# Fitting a nanobody to a DUF7768 domain

A protein surface that mixes small hydrophobic side chains with threonines, lysines and exposed backbone poses a chemical dilemma. Covering the greasy parts releases water, but any polar group buried along the way needs a new partner. A nanobody (VHH) faced this problem on a DUF7768 domain-containing protein from an unclassified Butyrivibrio.

Target sequence, possibly one domain of the protein: MSRPLAYVTSAWSEDDIEAKETAIKYCRRLYQAGYSPICPLLLQKEFLDDDDNKEHKDRIDMAEELLRRSRVVVVCGKATDENVKTDIALAKRLGIVSTTLDGILNVDKKTK

Starting nanobody: EVQLVESGGGLVQAGGSLRLSCVASGIDIADDLMAWYRQPPGNERDWVATIQGRHTFYADSVKGRFTVSRDNAKNTLYLQMNSLEPEDTATYYCWDVVDDIWGQGTLVTVSS

Predicted structure:
Amino acid sequence: MSRPLAYVTSAWSEDDIEAKETAIKYCRRLYQAGYSPICPLLLQKEFLDDDDNKEHKDRIDMAEELLRRSRVVVVCGKATDENVKTDIALAKRLGIVSTTLDGILNVDKKTK
Amino acid sequence: EVQLVESGGGLVQAGGSLRLSCVASGIDIADDLMAWYRQPPGNERDWVATIQGRHTFYADSVKGRFTVSRDNAKNTLYLQMNSLEPEDTATYYCWDVVDDIWGQGTLVTVSS
């Protein structure tokens, strides 16, 4: 059974440990709902220096490539920072559907 | 100034209906990912519904009774609430996920 890609975007915080722990929980919930979650906070941000102009641009280019392959962008949490706003804007430009975590988790239970 | 203003709340008997409005000023919500949340007295905000384009998502507790919609010409998000139950008593908030703006809320009280 196919597991569609779900691009996880959530607000970052100055506390990287707490932000990562929360992102892991979001990804776990999406996995349990039948998705293949991918989360830049748990991936590219671990090995790229976002303060370096070239590496920041490369991270955005990588995010665009991931979004092109994603079924959906899932906004997780109840706050939206500039990182989340950027991801939503990019998804909109690419024609990729965006929704909230609460919204996507209830779709599979009762389809209209 | 940028704001969302909810209206349409009030006191209604169980089994009744209400239509909530969320009017946006200073921003255009036509293409935005939007959501309705509610906060029962003494509790945290609970998700009610999410809308993106023509895609709508509902919490199980309101599915079939509530309908979220949008009138782009009026820059307004709606929540039609039918078959109201006392458990629907809460302050209802709209959220523009894209711009990260919450309204101030409108109180709905459902009496038995």

Every structure and outcome here came from a prediction model, and binding was never measured. Residues are numbered sequentially along each chain, without an antibody numbering scheme. Each step mutated the binder's parent sequence, meaning the best design up to that point.

## Step 1: V97Q

V97Q put a polar amide in CDR3. The starting nanobody could not be placed reliably on the target, so the valine had no assignable partners. As long as V97Q was included, the binder was predicted to underperform the parent sequence. Its placement stayed uncertain, leaving no contacts to explain the loss, and the mutation was dropped.

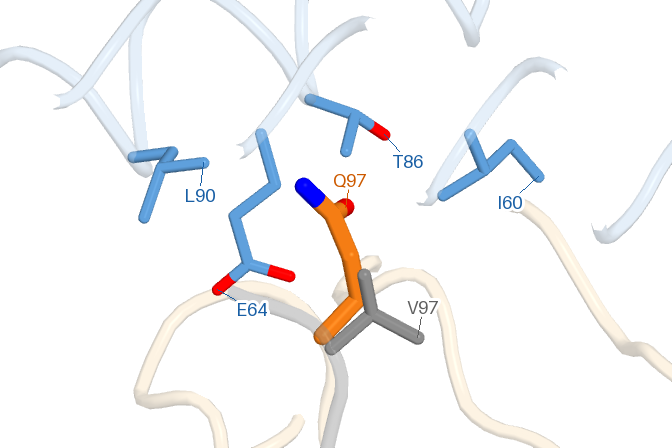
V97Q near target I60, E64, T86 and L90, with the old binder laid onto the new pose; the old side chain is gray, the new one orange and target residues blue. Here and below, any dashes link polar atoms that lie close in one sampled model; the text follows the consensus of the predictions, so the two can differ.

## Step 2: D99I

D99I traded a CDR3 carboxylate, also without defined partners, for a branched hydrocarbon. It seemed to diminish predicted affinity. Again no dependable pose emerged to show why, and the aspartate stayed.

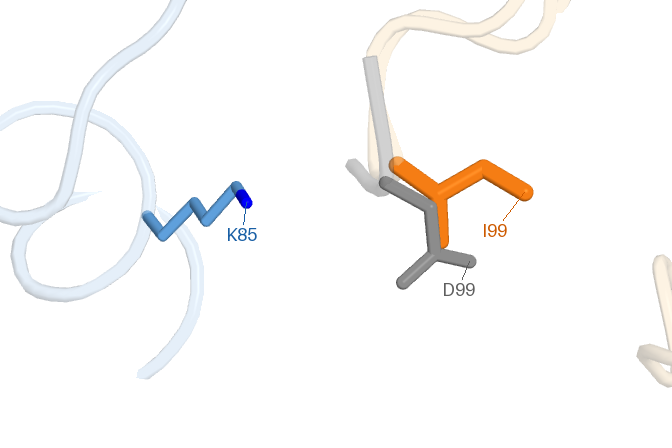
D99I beside target K85.

## Step 3: L33Q/H55F

This pair made CDR1 more polar and CDR2 more hydrophobic, at positions whose contacts were unknown. In the prediction, the mutant looked like a setback. Its pose was unresolved, neither mutation could be blamed individually, and both were discarded.

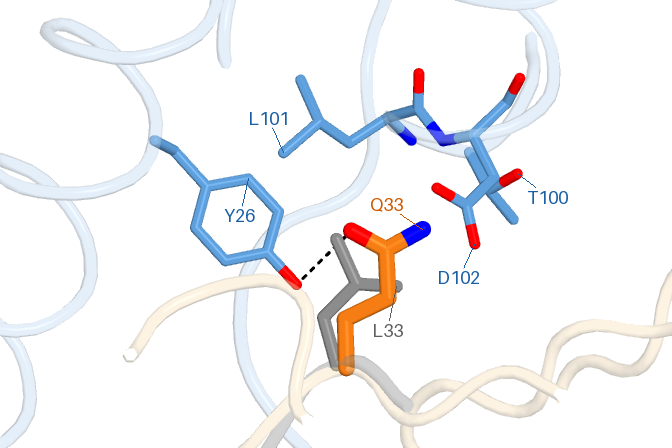
L33Q near target Y26, T100, L101 and D102, with the old binder laid onto the new pose.

## Step 4: L33F

L33F replaced the same unplaced leucine with an aromatic ring. With it, the binder was expected to fall short of the parent sequence. The model offered no trustworthy interface to interpret, and leucine was retained.

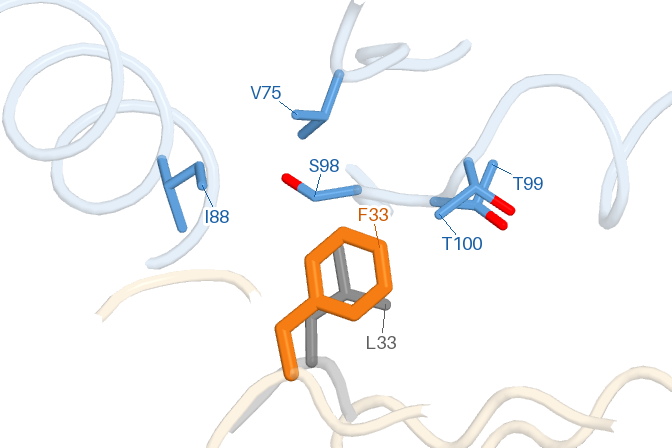
L33F with target V75, I88, S98, T99 and T100.

## Step 5: V98M

V98M lengthened a CDR3 side chain that had no established contacts. It seemed to leave predicted affinity about where it was. The methionine did settle against target I88 and A89, plausible company for a flexible hydrophobic chain, but this brought no clear advantage and the parent sequence stood.

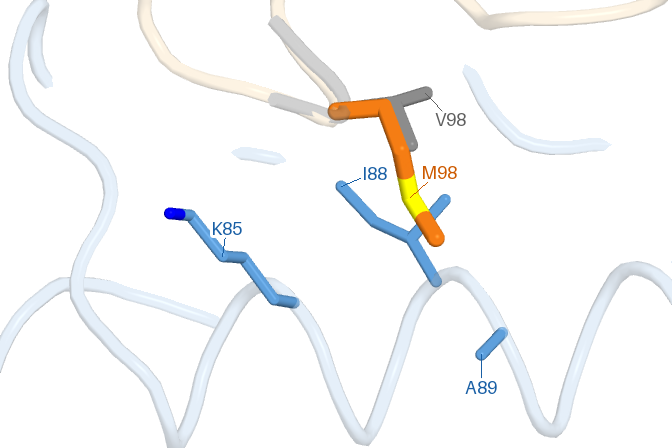
V98M with target K85, I88 and A89.

## Step 6: Q52N/V97L

Q52N shortened an amide in CDR2, while V97L enlarged a hydrophobic residue in CDR3. Neither original residue had a known partner. The double mutant looked like an improvement in predicted binding and became the parent sequence.

Binder N52 now hydrogen-bonded to the backbone of target S98. Binder L97 rested against target V75, and its backbone hydrogen-bonded to target T80. Anchoring two loops may have settled the pose, although the contributions of the mutations could not be separated.

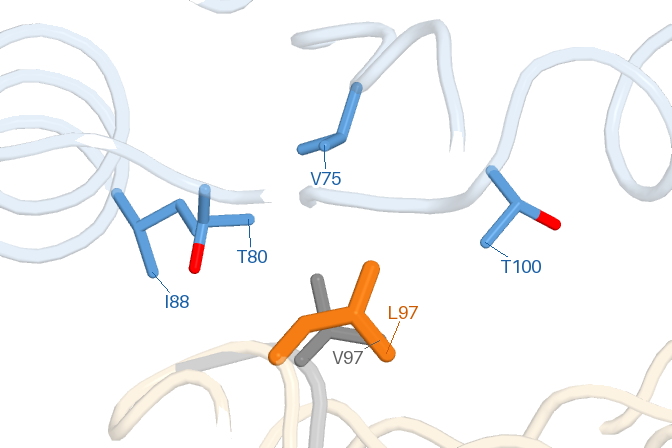
V97L with target V75, T80, I88 and T100.

## Step 7: F57L

F57L removed a CDR2 ring that lay across target T99, G103 and V107. As long as leucine was there, the binder was predicted to trail the parent sequence. The pose became uncertain, and the mutation was rejected. Glycine leaves its backbone exposed, and a broad ring probably covered that flat patch better than a branched chain could.

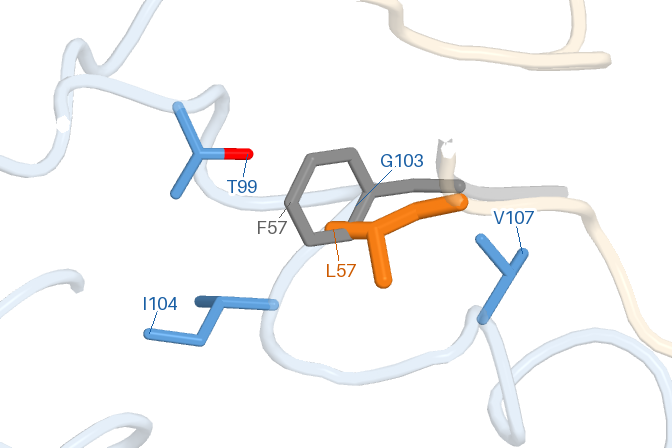
F57L with target T99, G103, I104 and V107.

## Step 8: D100K

D100K reversed a charge in CDR3, where the aspartate touched target A79 and T80 and hydrogen-bonded to the T80 backbone. It seemed to diminish predicted affinity sharply. No reliable pose survived, and the aspartate was kept. Lysine may have been too long for this close approach, and its charge may have been unwelcome near target K85.

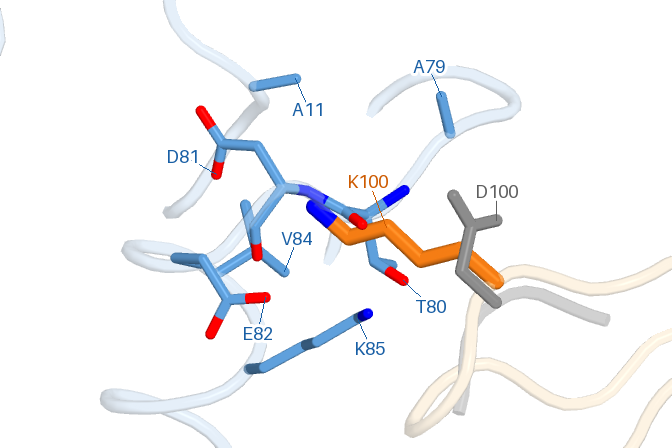
D100K near target A79, T80, D81, E82 and K85, with the variant laid onto the earlier design's pose.

## Step 9: W95T

W95T shrank the CDR3 tryptophan that covered target K78, A79 and T80. The mutant looked like a major setback in the prediction and was discarded. It could no longer be placed with confidence, presumably because threonine was too small to replace the indole's broad contact with that loop.

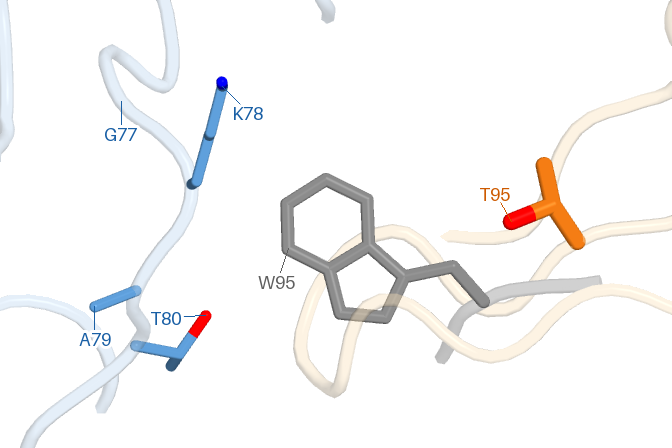
W95T with the target loop G77, K78, A79 and T80.

## Step 10: D100N

D100N neutralized the binder aspartate that sat against target A79 and T80, while preserving its shape. With this mutation, the binder was predicted to outbind the parent sequence by a wide margin, and it was carried forward.

Asparagine kept the same contacts, including the hydrogen bond to the T80 backbone. Elsewhere, binder T50 met target T100, and binder D99 formed a salt bridge with target K85. A neutral amide is generally cheaper to bury than a charge, which may explain why it surpassed both aspartate and lysine.

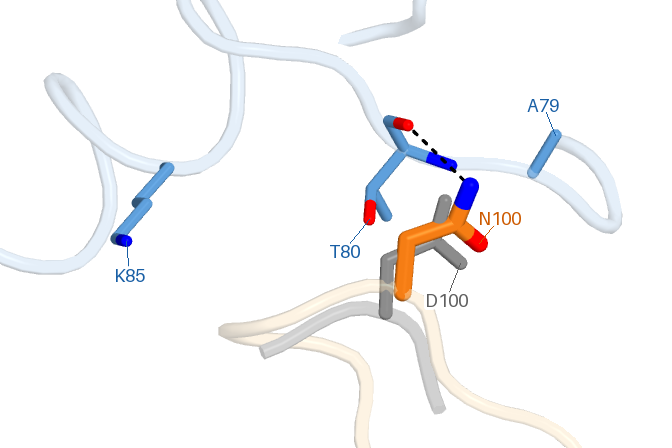
D100N with target A79, T80 and K85.

## Step 11: V98T

V98T swapped a methyl for a hydroxyl on the CDR3 valine, which leaned against target K85. It seemed to lower predicted affinity and was not kept. The threonine contacted target I88 instead, while the salt bridge from binder D99 to K85 and the contact between binder W102 and target K78 disappeared. A small shift in the loop may have disturbed its neighbors.

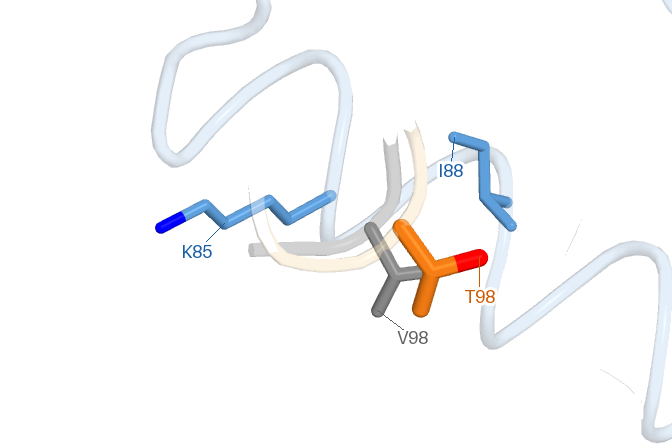
V98T with target K85 and I88.

## Step 12: F57W

F57W enlarged the binder ring lying over target T99, G103 and V107. The mutant looked like a gain in predicted binding and became the parent sequence. Tryptophan kept T99 and G103, gave up V107 and reached target V97. Together with the leucine result, this suggested that the patch rewarded a wide aromatic face.

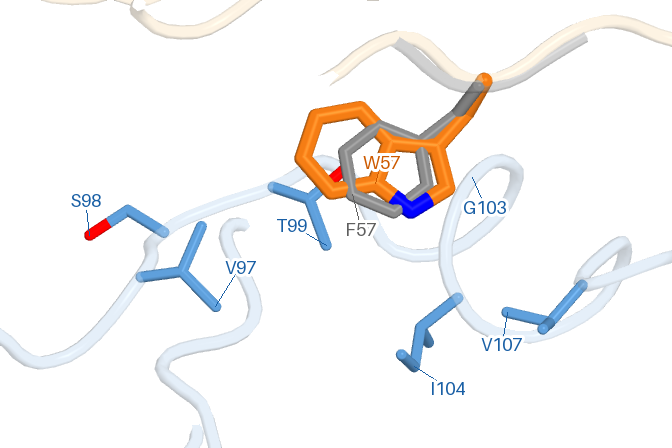
F57W with target V97, T99, G103 and V107.

## Step 13: W57N/W95D

This pair put small polar residues in place of binder W57, which covered target V97, T99 and G103, and binder W95, which covered target K78, A79 and T80. With both included, the binder was expected to fall far below the parent sequence, and neither was kept.

The nanobody adopted a different pose. Its N57 touched target P4 and hydrogen-bonded to the G34 backbone, while its D95 formed a salt bridge with target R29. These contacts apparently could not make up for the interface left behind.

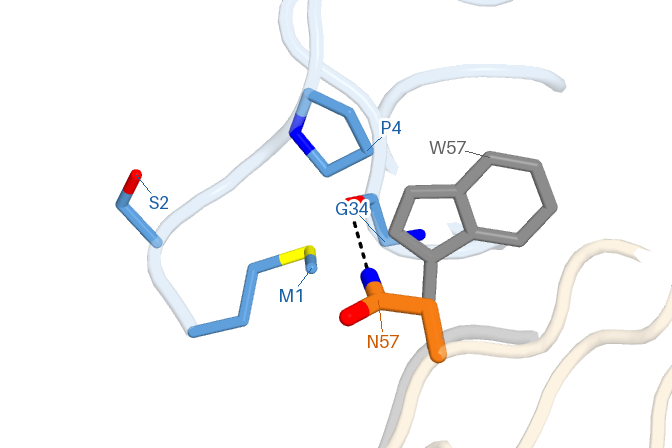
W57N near target M1, S2, P4 and G34, with the old binder laid onto the new pose.

## Step 14: W57Q/W95V

Here glutamine replaced the binder tryptophan over target V97, T99 and G103, and valine replaced the one along the K78 loop. The pair seemed to cut predicted affinity severely and was rejected. No credible pose remained. Lost aromatic surface was the likely cause, though this step alone could not apportion it.

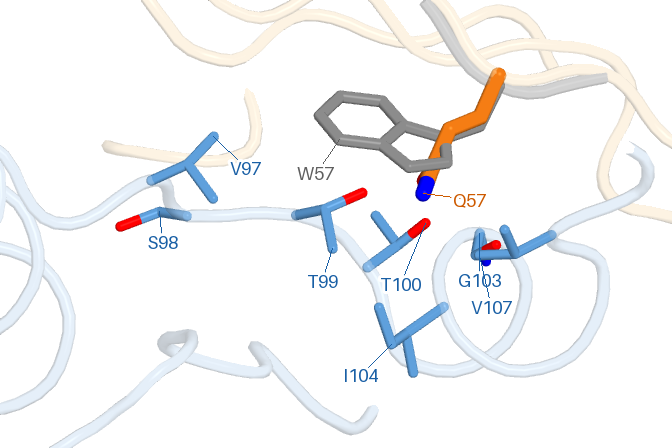
W57Q near target V97, T99, G103 and V107, with the variant laid onto the earlier design's pose.

## Step 15: W57Q

W57Q alone removed the indole from target V97, T99 and G103. In the prediction, this mutant looked like a setback, and tryptophan stayed.

Glutamine hydrogen-bonded to target T99 and the G103 backbone and still touched G103, while binder L97 gained contact with target T100. Hydrogen bonds that merely replace bonds to water often gain little, so they probably could not repay the lost ring. The milder loss than in step 14 implied that W95V had done additional harm there.

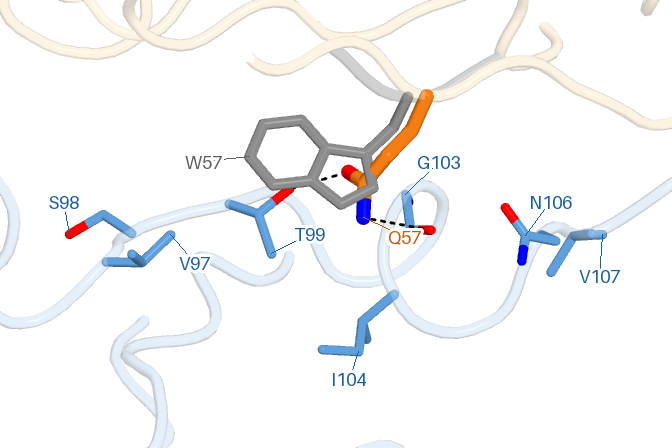
W57Q with target V97, T99, G103 and N106.

## Step 16: W57N/V98I

W57N put a short amide in place of the ring over target V97, T99 and G103, and V98I enlarged the binder valine beside target K85. Carrying both, the binder was predicted to lag far behind the parent sequence. The pose lost definition and the pair was dropped. Losing the ring fitted the earlier pattern, but neither mutation was tested alone.

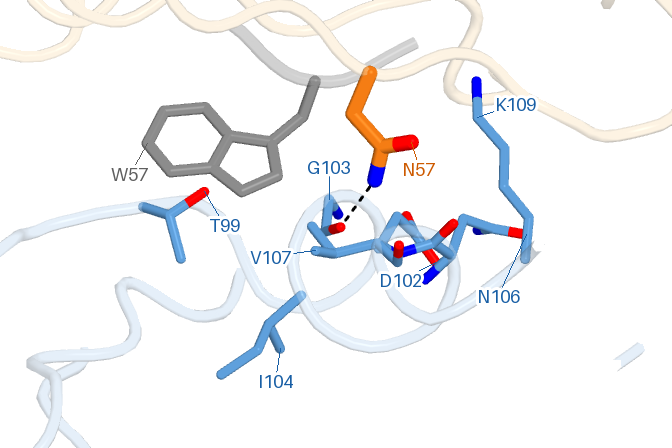
W57N with target T99, D102, G103, N106 and V107.

## Step 17: V98T

V98T was tried again, now alongside binder W57, with the valine still resting on target K85. It seemed to leave predicted affinity essentially intact, and the parent sequence stood. Threonine only grazed target K85 and I88, while binder L33 gained contact with target V75. The contacts did not clearly explain the difference from step 11, but the same mutation evidently could fare differently in another background.

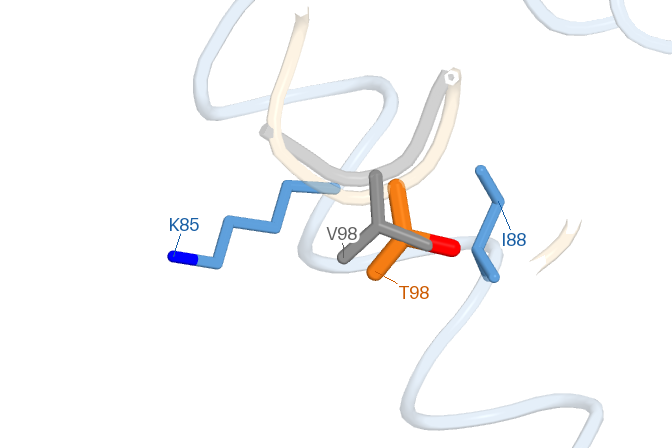
V98T beside target K85 and I88.

## The resulting design

The best design carried Q52N/F57W/V97L/D100N. It had a confidently modelled interface and was predicted to bind far better than the starting nanobody.

Final sequence: EVQLVESGGGLVQAGGSLRLSCVASGIDIADDLMAWYRQPPGNERDWVATINGRHTWYADSVKGRFTVSRDNAKNTLYLQMNSLEPEDTATYYCWDLVDNIWGQGTLVTVSS

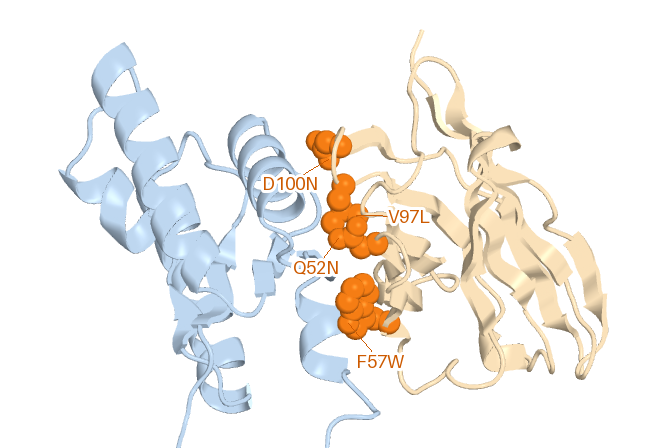
The whole final complex, with the target pale blue, the binder pale orange and the side chains that differ from the start as orange spheres.

## What this target wants from a binder

The predictions favored broad aromatic cover on two patches: binder W57 over target V97, T99 and G103, and binder W95 along target K78, A79 and T80. Every variant with a smaller residue at either position fared worse, even when it made new hydrogen bonds.

Beside target T80, they favored a compact, neutral amide at binder position 100. Binder N52, bonded to the target S98 backbone, and hydrophobic L97, against target V75, were favored as a pair. Charge had a place at binder D99, facing target K85, and nothing tried at binder position 98 improved on valine.

Binder L33, T50 and H55 lined the target stretch from V97 to T100. The framework contributed too, with Y37, R45 and W102 meeting target K78, and W47 meeting target D102 and G103, although these framework positions were never varied.

The predictions argued chiefly against shrinking either aromatic anchor, placing a charge at binder position 100, or trading broad packing for a few polar contacts.